# Replacements in a minibinder against SecB

The target was the protein-export protein SecB from Thiomicrospira.

Target sequence: MSEEKRFLINKIYVKNVSFEAPNSPAMFAVEFKPKMDVNLNVESYNLENDIYHVMVRVTVTVKIDDKTAFLCEVDQAGVFTIANFEQAELGYMLGSQCPNILFPFARETVSDLVVRGGFPQLLLEPVNFDALYANHVQQKQAQGQQSEDASRSTVQNEIG

Starting binder: MKELEELLKNFKEQGKSWLELIIDNADFYDEEAFEIQLRAFRMFVKEYVDYFIELLEEELEKQ

Backbone model:
Amino acid sequence: MSEEKRFLINKIYVKNVSFEAPNSPAMFAVEFKPKMDVNLNVESYNLENDIYHVMVRVTVTVKIDDKTAFLCEVDQAGVFTIANFEQAELGYMLGSQCPNILFPFARETVSDLVVRGGFPQLLLEPVNFDALYANHVQQKQAQGQQSEDASRSTVQNEIG
Amino acid sequence: MKELEELLKNFKEQGKSWLELIIDNADFYDEEAFEIQLRAFRMFVKEYVDYFIELLEEELEKQ
């Protein structure tokens, strides 16, 4: 009687990209001793029926001696068909599975931009969105929030 | 190294889950859709392999 669960990546695309090196070329004369700050933001919303948009925003800021060497932001997005999942499972797909699919693309784009900026290659650490999602769900339950935005959500995480 | 062990566990668990998802839905995919799923899986594998190599290179430089 239940319909088959269906999952399909319809499209993967970059919605927005920015790279700024506000203290170059002077920064190239400074010893490369970077302090890296990585921020992740996940957004999702229903487009129509069983079709969803998911976006992972990756924001990377690198400082040397408290001066910004560069800052980079990638909005990596995808369109997904996610049908016949129960609400808890749909939440997991939107909050963890889809971001896990999108992040490697954003990671590659960041690495390419950093090299094009004249800096040593930067490889972002793989992200375990399952763990981040489980923590997010636990925090919402502990707070007792009445958030009912199942078709639209935002999760923000910082990775040092 | 504990960091490497945790990374390998994540790779195995997420990779298995994703492969099962692709296989379970293969009959639903047309050719274009299937290519997108495979490309995404290749990117996932590339991410972990690149990072494993970086960790090994860092360990060798400590010597």

All structures and effects on binding described here were computed predictions, not measurements.

## 1. Q37→N

In the starting binder, the first parent, Q37 on helix 2 lay against target strand residue I9 and hydrogen-bonded to its backbone. Replacing it with asparagine was predicted to destabilize the complex. N37 still touched I9 but lost the hydrogen bond, probably because its amide sat on a shorter side chain.

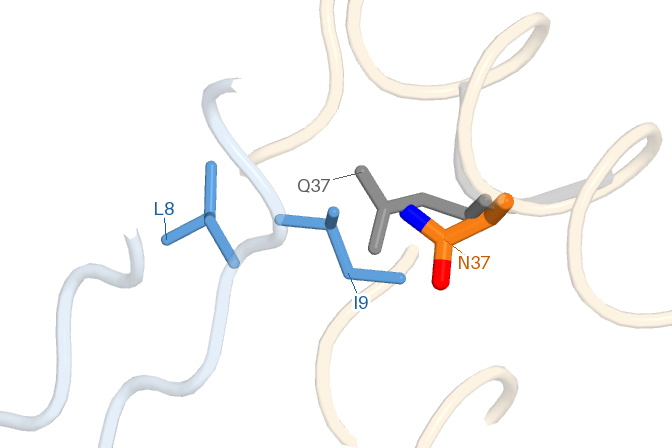
Q37→N beside target L8 and I9, with the old side chain gray, the new one orange and target residues blue. The close-ups each come from a single predicted structure, whose polar contacts are dashed; the text follows the consensus of the predictions, so the two can differ.

## 2. N10→Q

Binder N10, on helix 1, rested against target loop residue N128 and hydrogen-bonded to it. By the model, the glutamine variant was about as likely to bind, and the parent stayed. Q10 kept the contact without the bond, while binder W18 gained contact with target F7, possibly offsetting the loss.

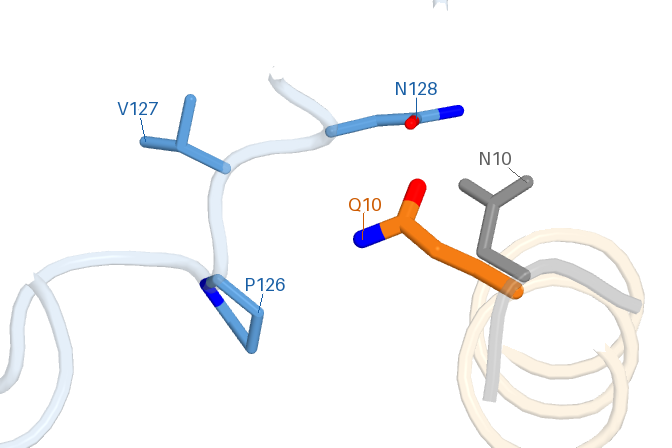
N10→Q near target P126, V127 and N128.

## 3. S17→T/A40→V/Y51→F

Binder S17 on helix 1 grazed target Q97. On helix 2, A40 sat against target F105, and Y51 against E125 and P126. The model judged this variant far less likely to bind and could not place it reliably. Added bulk at position 40 or the missing hydroxyl at 51 may have mattered, but no single cause could be identified.

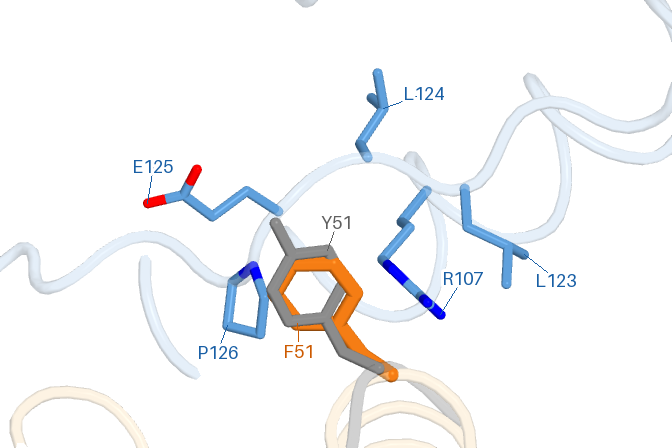
Y51→F, overlaid on the parent's pose, near target R107 and L123 through P126.

## 4. N10→L/F44→I/E47→R

Binder N10 hydrogen-bonded to target N128, F44 brushed P104, and E47 lay across F103, P104, R107 and P126. Together the replacements were predicted to destabilize the complex severely, leaving no dependable binding pose. Arginine at 47 could have been repelled by target R107, and leucine at 10 could not hydrogen-bond through its side chain, but neither was tested alone.

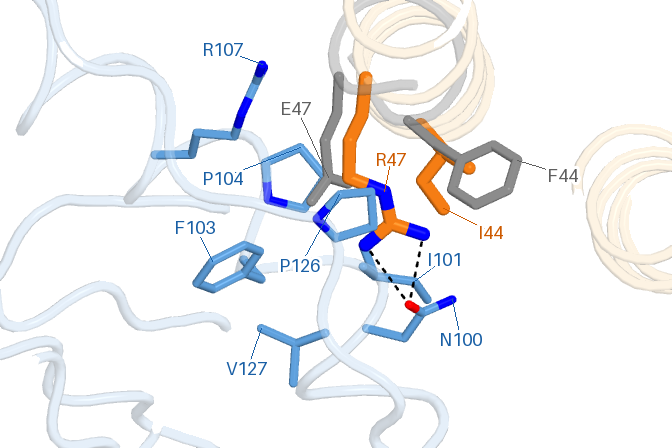
E47→R and F44→I near target residues including F103, P104, R107 and P126.

## 5. Q14→D/S17→R/Q37→E

Binder Q14 hydrogen-bonded to target N128, S17 lightly touched Q97, and Q37 bonded to the I9 backbone. Binding became much less likely by the model, which settled on no clear arrangement. Aspartate may have been unwelcome near target D130, and a charged glutamate could not donate a hydrogen bond as glutamine could, though both explanations remained conjecture.

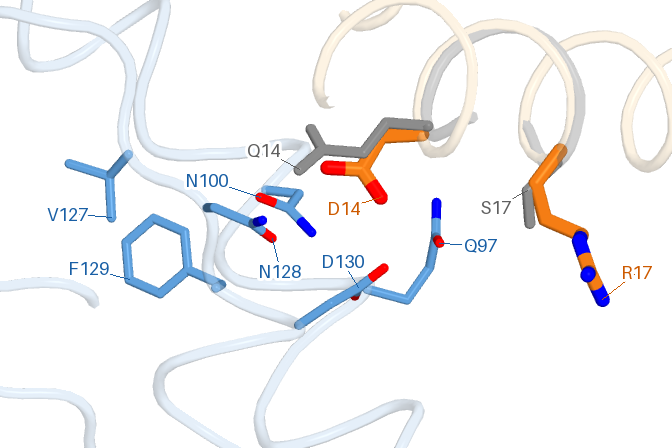
Q14→D and S17→R, overlaid on the parent's pose, near target Q97, N100 and V127 through D130.

## 6. N25→H/Y51→D

Binder N25, late in helix 1, contacted target R6 and F7 and hydrogen-bonded to the F7 backbone, while Y51 covered E125 and P126. The pair was predicted to destabilize the complex.

H25 added a bond to the target K5 backbone, and binder D51 and E47 both formed salt bridges with target R107. However, position 51 left E125, binder L7 left P126, and binder N10 lost its bond to N128. The new polar contacts apparently did not make up for a looser hold on this target loop.

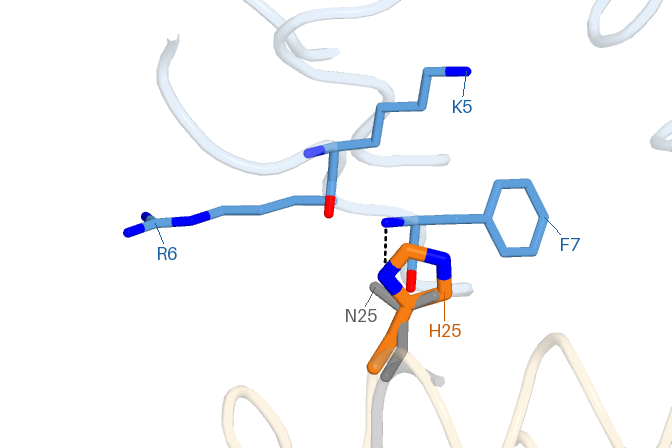
N25→H beside target K5, R6 and F7.

## 7. A33→Q

Binder A33, on helix 2, only just reached target L8. Glutamine here was predicted to stabilize the complex, and the variant became the parent. Q33 lay along target L8 and I9 and hydrogen-bonded to the I9 backbone. Its length and amide probably suited a strand offering both greasy side chains and available backbone groups. Elsewhere, binder F28 and F44 gained contacts with target E4 and N100, respectively, while L21 and N25 lost packing against target F7.

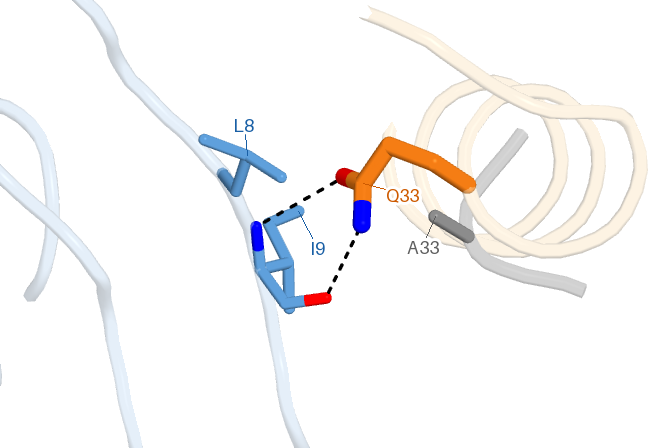
A33→Q beside target L8 and I9.

## 8. N10→Q/E13→K

On helix 1 of the new parent, N10 touched target N128, and E13 had no consistent target partner. The model rated the variant more likely to bind, so both replacements were carried forward. Q10 added a hydrogen bond to the target V127 backbone, and K13 formed a salt bridge with target D130. Since N10→Q had been neutral in variant 2, the charge reversal was the likelier contributor, although the parent differed and E13→K was never tested alone.

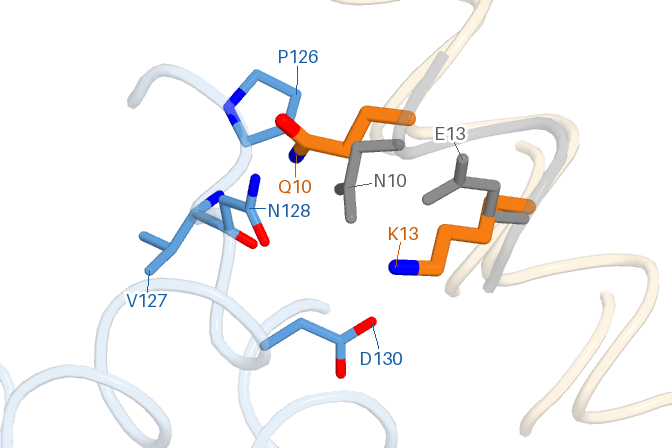
N10→Q and E13→K near target P126, V127, N128 and D130.

## 9. Q14→N/I36→L/V49→G

Binder Q14 now rested on target N100, I36 lay against I9, and V49 had no regular target contact. This combination was less likely to bind, by the model. N14 only skimmed target Y92, N100 and D130, while L36 reached I9, K11 and I12. The hydrogen bond to the I9 backbone passed from binder Q33 to Q37. These contacts did not clearly explain the decline; G49, still without a target partner, may have weakened helix 2, as glycine often does.

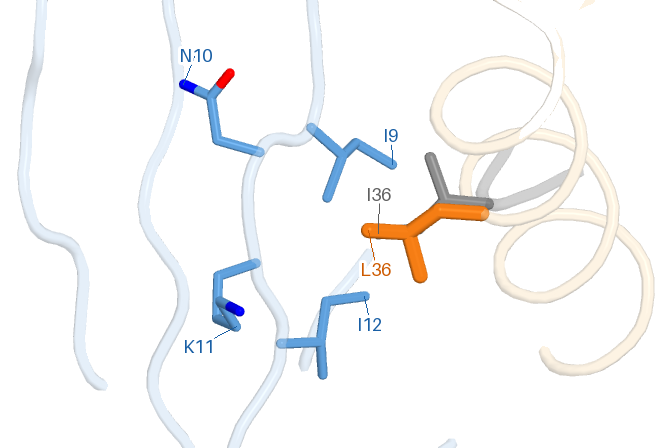
I36→L beside target I9, N10, K11 and I12.

## 10. E47→M

Binder E47 lay where target helix residues F103, P104 and R107 met loop residue P126. Methionine left the predicted stability essentially unchanged and was not adopted. M47 touched the same residues, while binder Y51 gained a hydrogen bond to target E125 and E54 lost contact with L123. The site seemed to need a flexible side chain's packing more than a negative charge.

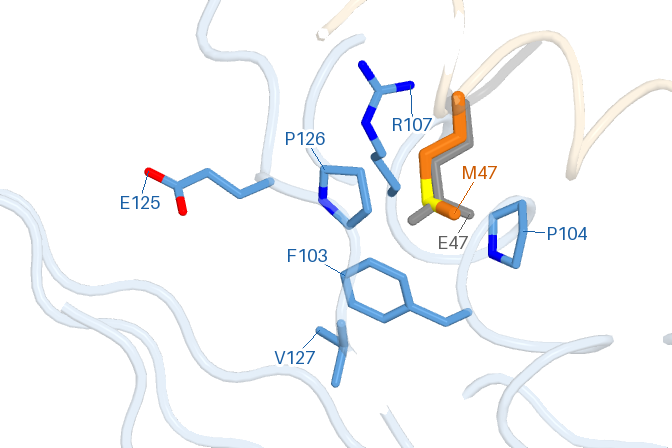
E47→M among target F103, P104, R107 and E125 through V127.

## 11. S17→E/F28→Y/A40→L

Binder S17 made glancing contact with target Q97, F28 lay against E4 and R6, and A40 faced F105. A large destabilization was predicted.

E17 hydrogen-bonded to target Y92 but came close to the like-charged D130, and Y28 retained only R6. L40 reached target I9 and I12 as well as F105, yet binder E47 lost contact with P104. Charge repulsion could have been responsible, as could leucine wedging helix 2 away from the target, which would also fit the result with valine in variant 3.

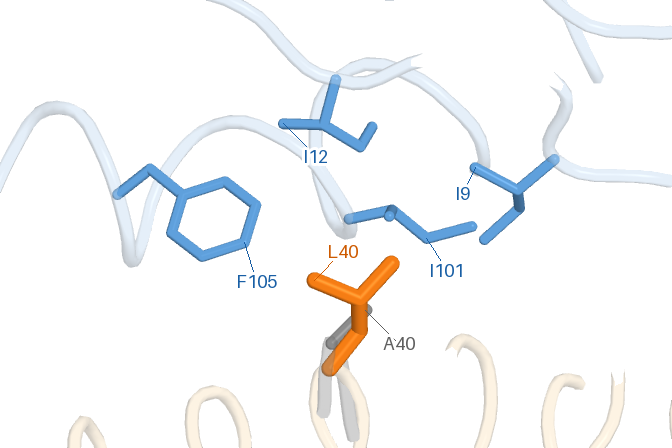
A40→L among target I9, I12, I101 and F105.

## 12. L7→N/Q14→N/E47→M

Binder L7 rested on target P126, Q14 on N100, and E47 on F103, P104, R107 and P126. The three replacements were predicted to stabilize the complex, and this variant took over as parent.

N7 and N14 touched the target only faintly, and M47 kept the partners of E47. Binder Q10 exchanged its bond to the V127 backbone for bonds to target N128 and D130, and binder D50 met target R107. The shorter helix 1 side chains may have let Q10 settle differently. Because E47→M alone had been neutral and Q14→N had also appeared in a losing variant, no one replacement could be credited.

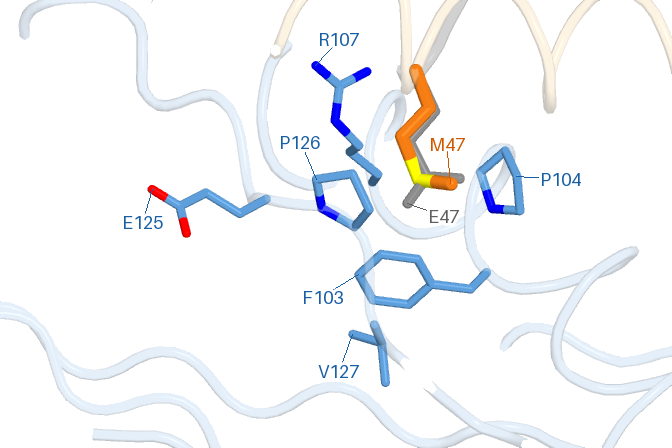
E47→M near target F103, P104, R107 and E125 through V127.

## 13. K46→F

Binder K46, on helix 2, formed a salt bridge with target E108 but also sat near the positively charged R107. Phenylalanine made binding neither more nor less likely by the model, and K46 was retained. F46 found no lasting target contact, and binder D50 drew away from R107 and E108. Losing attraction and repulsion together may have roughly cancelled out.

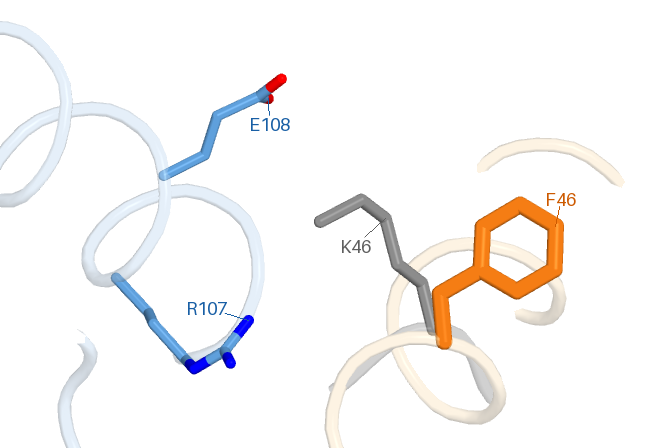
K46→F near target R107 and E108.

## 14. M43→Q

Binder M43, on helix 2, spanned target P104, F105 and E108. The complex was predicted to be about as stable with glutamine, so the parent was kept. Q43 stayed against F105 and hydrogen-bonded to E108, while binder K46 lost its salt bridge and Q10 its bonds to N128 and D130. A long polar side chain apparently could substitute at this partly hydrophobic, partly charged patch.

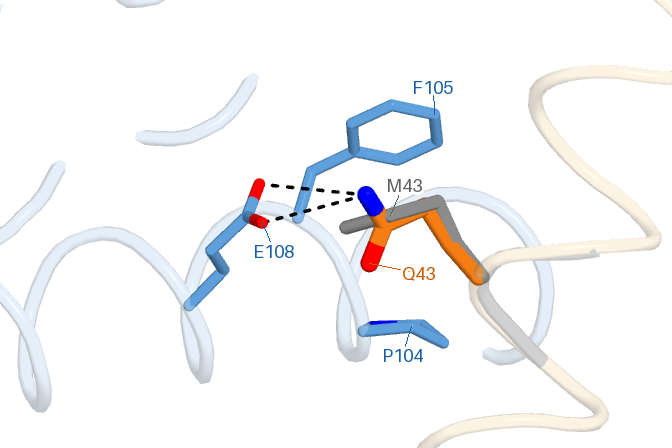
M43→Q beside target P104, F105 and E108.

## 15. Q37→N/R39→K/M43→A

Along binder helix 2, Q37 contacted target I9, R39 grazed F105, and M43 covered P104, F105 and E108. The model found this variant far less likely to bind. K39 lay against F105, but N37 had almost left I9 and A43 kept only F105. Binder Q33 also lost contact with target L8, though it bonded to target N10. Shortening positions 37 and 43 probably left the interface underfilled, consistent with variant 1 and with the tolerance for glutamine at 43.

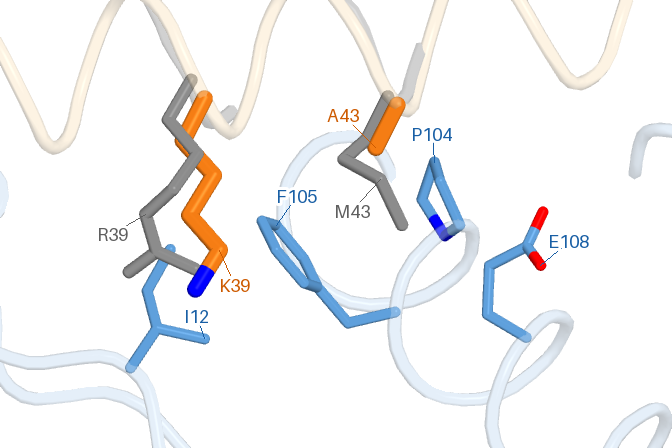
M43→A and R39→K near target I12, P104, F105 and E108.

## 16. W18→F

Binder W18, on helix 1, leaned on target helix residue I101. No appreciable change in stability was predicted for phenylalanine, and the parent stood. F18 touched both I101 and I9, suggesting that a smaller aromatic ring could serve this hydrophobic site. Binder S17 gained a hydrogen bond to target Q97, while Q10 and Q33 lost the parent's bonds.

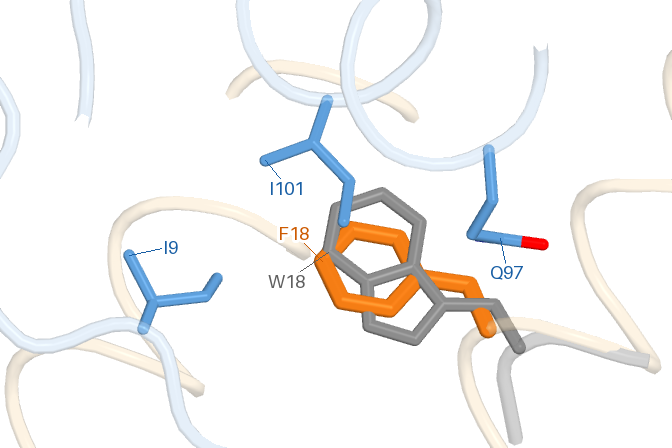
W18→F near target I9, Q97 and I101.

## 17. K13→M/N25→I/Y51→F

Binder K13 paired with target D130, N25 hydrogen-bonded to the F7 backbone, and Y51 lay over E125 and P126. These replacements were predicted to destabilize the complex sharply. M13 had no persistent target contact and I25 scarcely reached F7, whereas F51 kept the tyrosine's packing. Binder Q10 also lost its hydrogen bonds. The missing polar interactions at 13 and 25 offered the simplest explanation, though a role for the tyrosine hydroxyl could not be excluded.

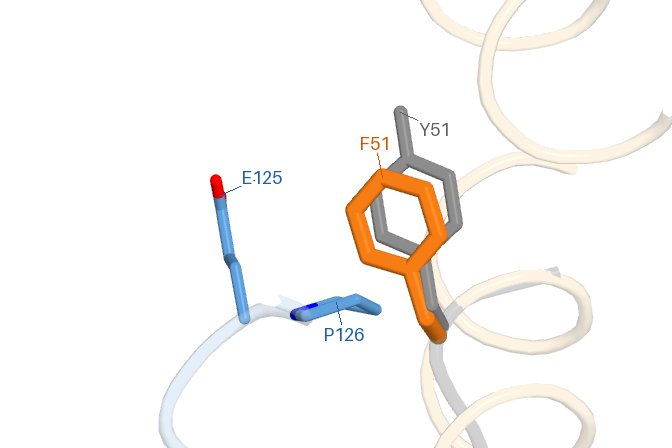
Y51→F beside target E125 and P126.

## 18. K46→R/M47→Y

Binder K46 paired with target E108 close to R107, and M47 lay against F103, P104, R107 and P126. By the model, the variant was much less likely to bind. R46 kept the salt bridge. Y47 retained methionine's partners, reached target L123 and L124, and hydrogen-bonded to the L124 and E125 backbone. Farther away, binder Q10 and Q33 lost their bonds, although Q37 regained one to target I9. The bulky ring may have shifted the binder, but the richer local contacts did not account for so large a decline.

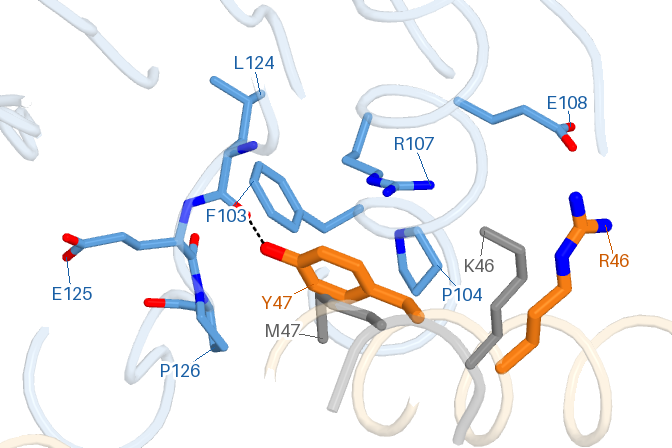
M47→Y and K46→R near target F103, P104, R107, E108 and L124 through P126.

## The final design and what SecB favored

Variant 12 was the best overall, carrying L7→N/N10→Q/E13→K/Q14→N/A33→Q/E47→M. The model placed it confidently and judged it far more likely to bind than the starting binder.

Final binder: MKELEENLKQFKKNGKSWLELIIDNADFYDEEQFEIQLRAFRMFVKMYVDYFIELLEEELEKQ

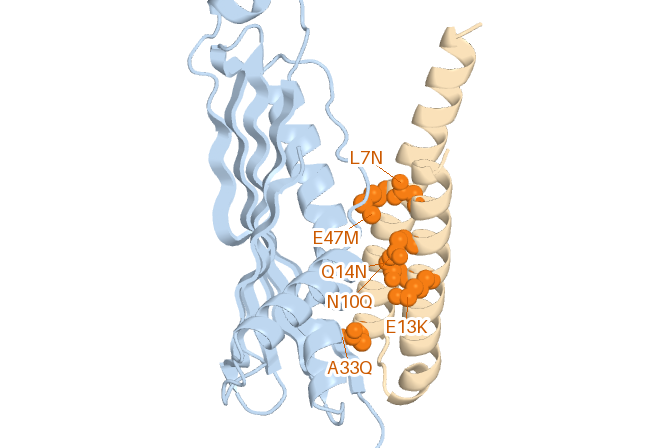
The whole final complex, with the target pale blue, the binder pale orange and side chains that differ from the start as orange spheres.

Along target R6 to I9, the predictions favored backbone hydrogen bonding from binder N25, Y29 and Q33, with packing from F28, I36 and Q37. Glutamine's reach suited positions 33 and 37, and A33→Q was the only replacement that improved the prediction by itself. Near target N128 and D130, they favored a polar Q10 and a positive K13.

Against the target's helical surface, the predictions supported an aromatic residue at binder position 18 for I101, a small one at 40 for F105, and long, flexible side chains at 43 (methionine or glutamine) and 47 (methionine or glutamate). Binder Y48 and Y51 covered target P126, while the salt bridge from K46 appeared dispensable.

The clearest replacement to avoid was asparagine at binder position 37. Larger residues at 40, alanine at 43, arginine or tyrosine at 47, acidic residues near target D130, nonpolar residues at 10, 13 or 25, and replacement of Y51 were also disfavored, but only in combinations, so those cautions were less certain. Extra contacts at one site did not reliably improve predicted binding.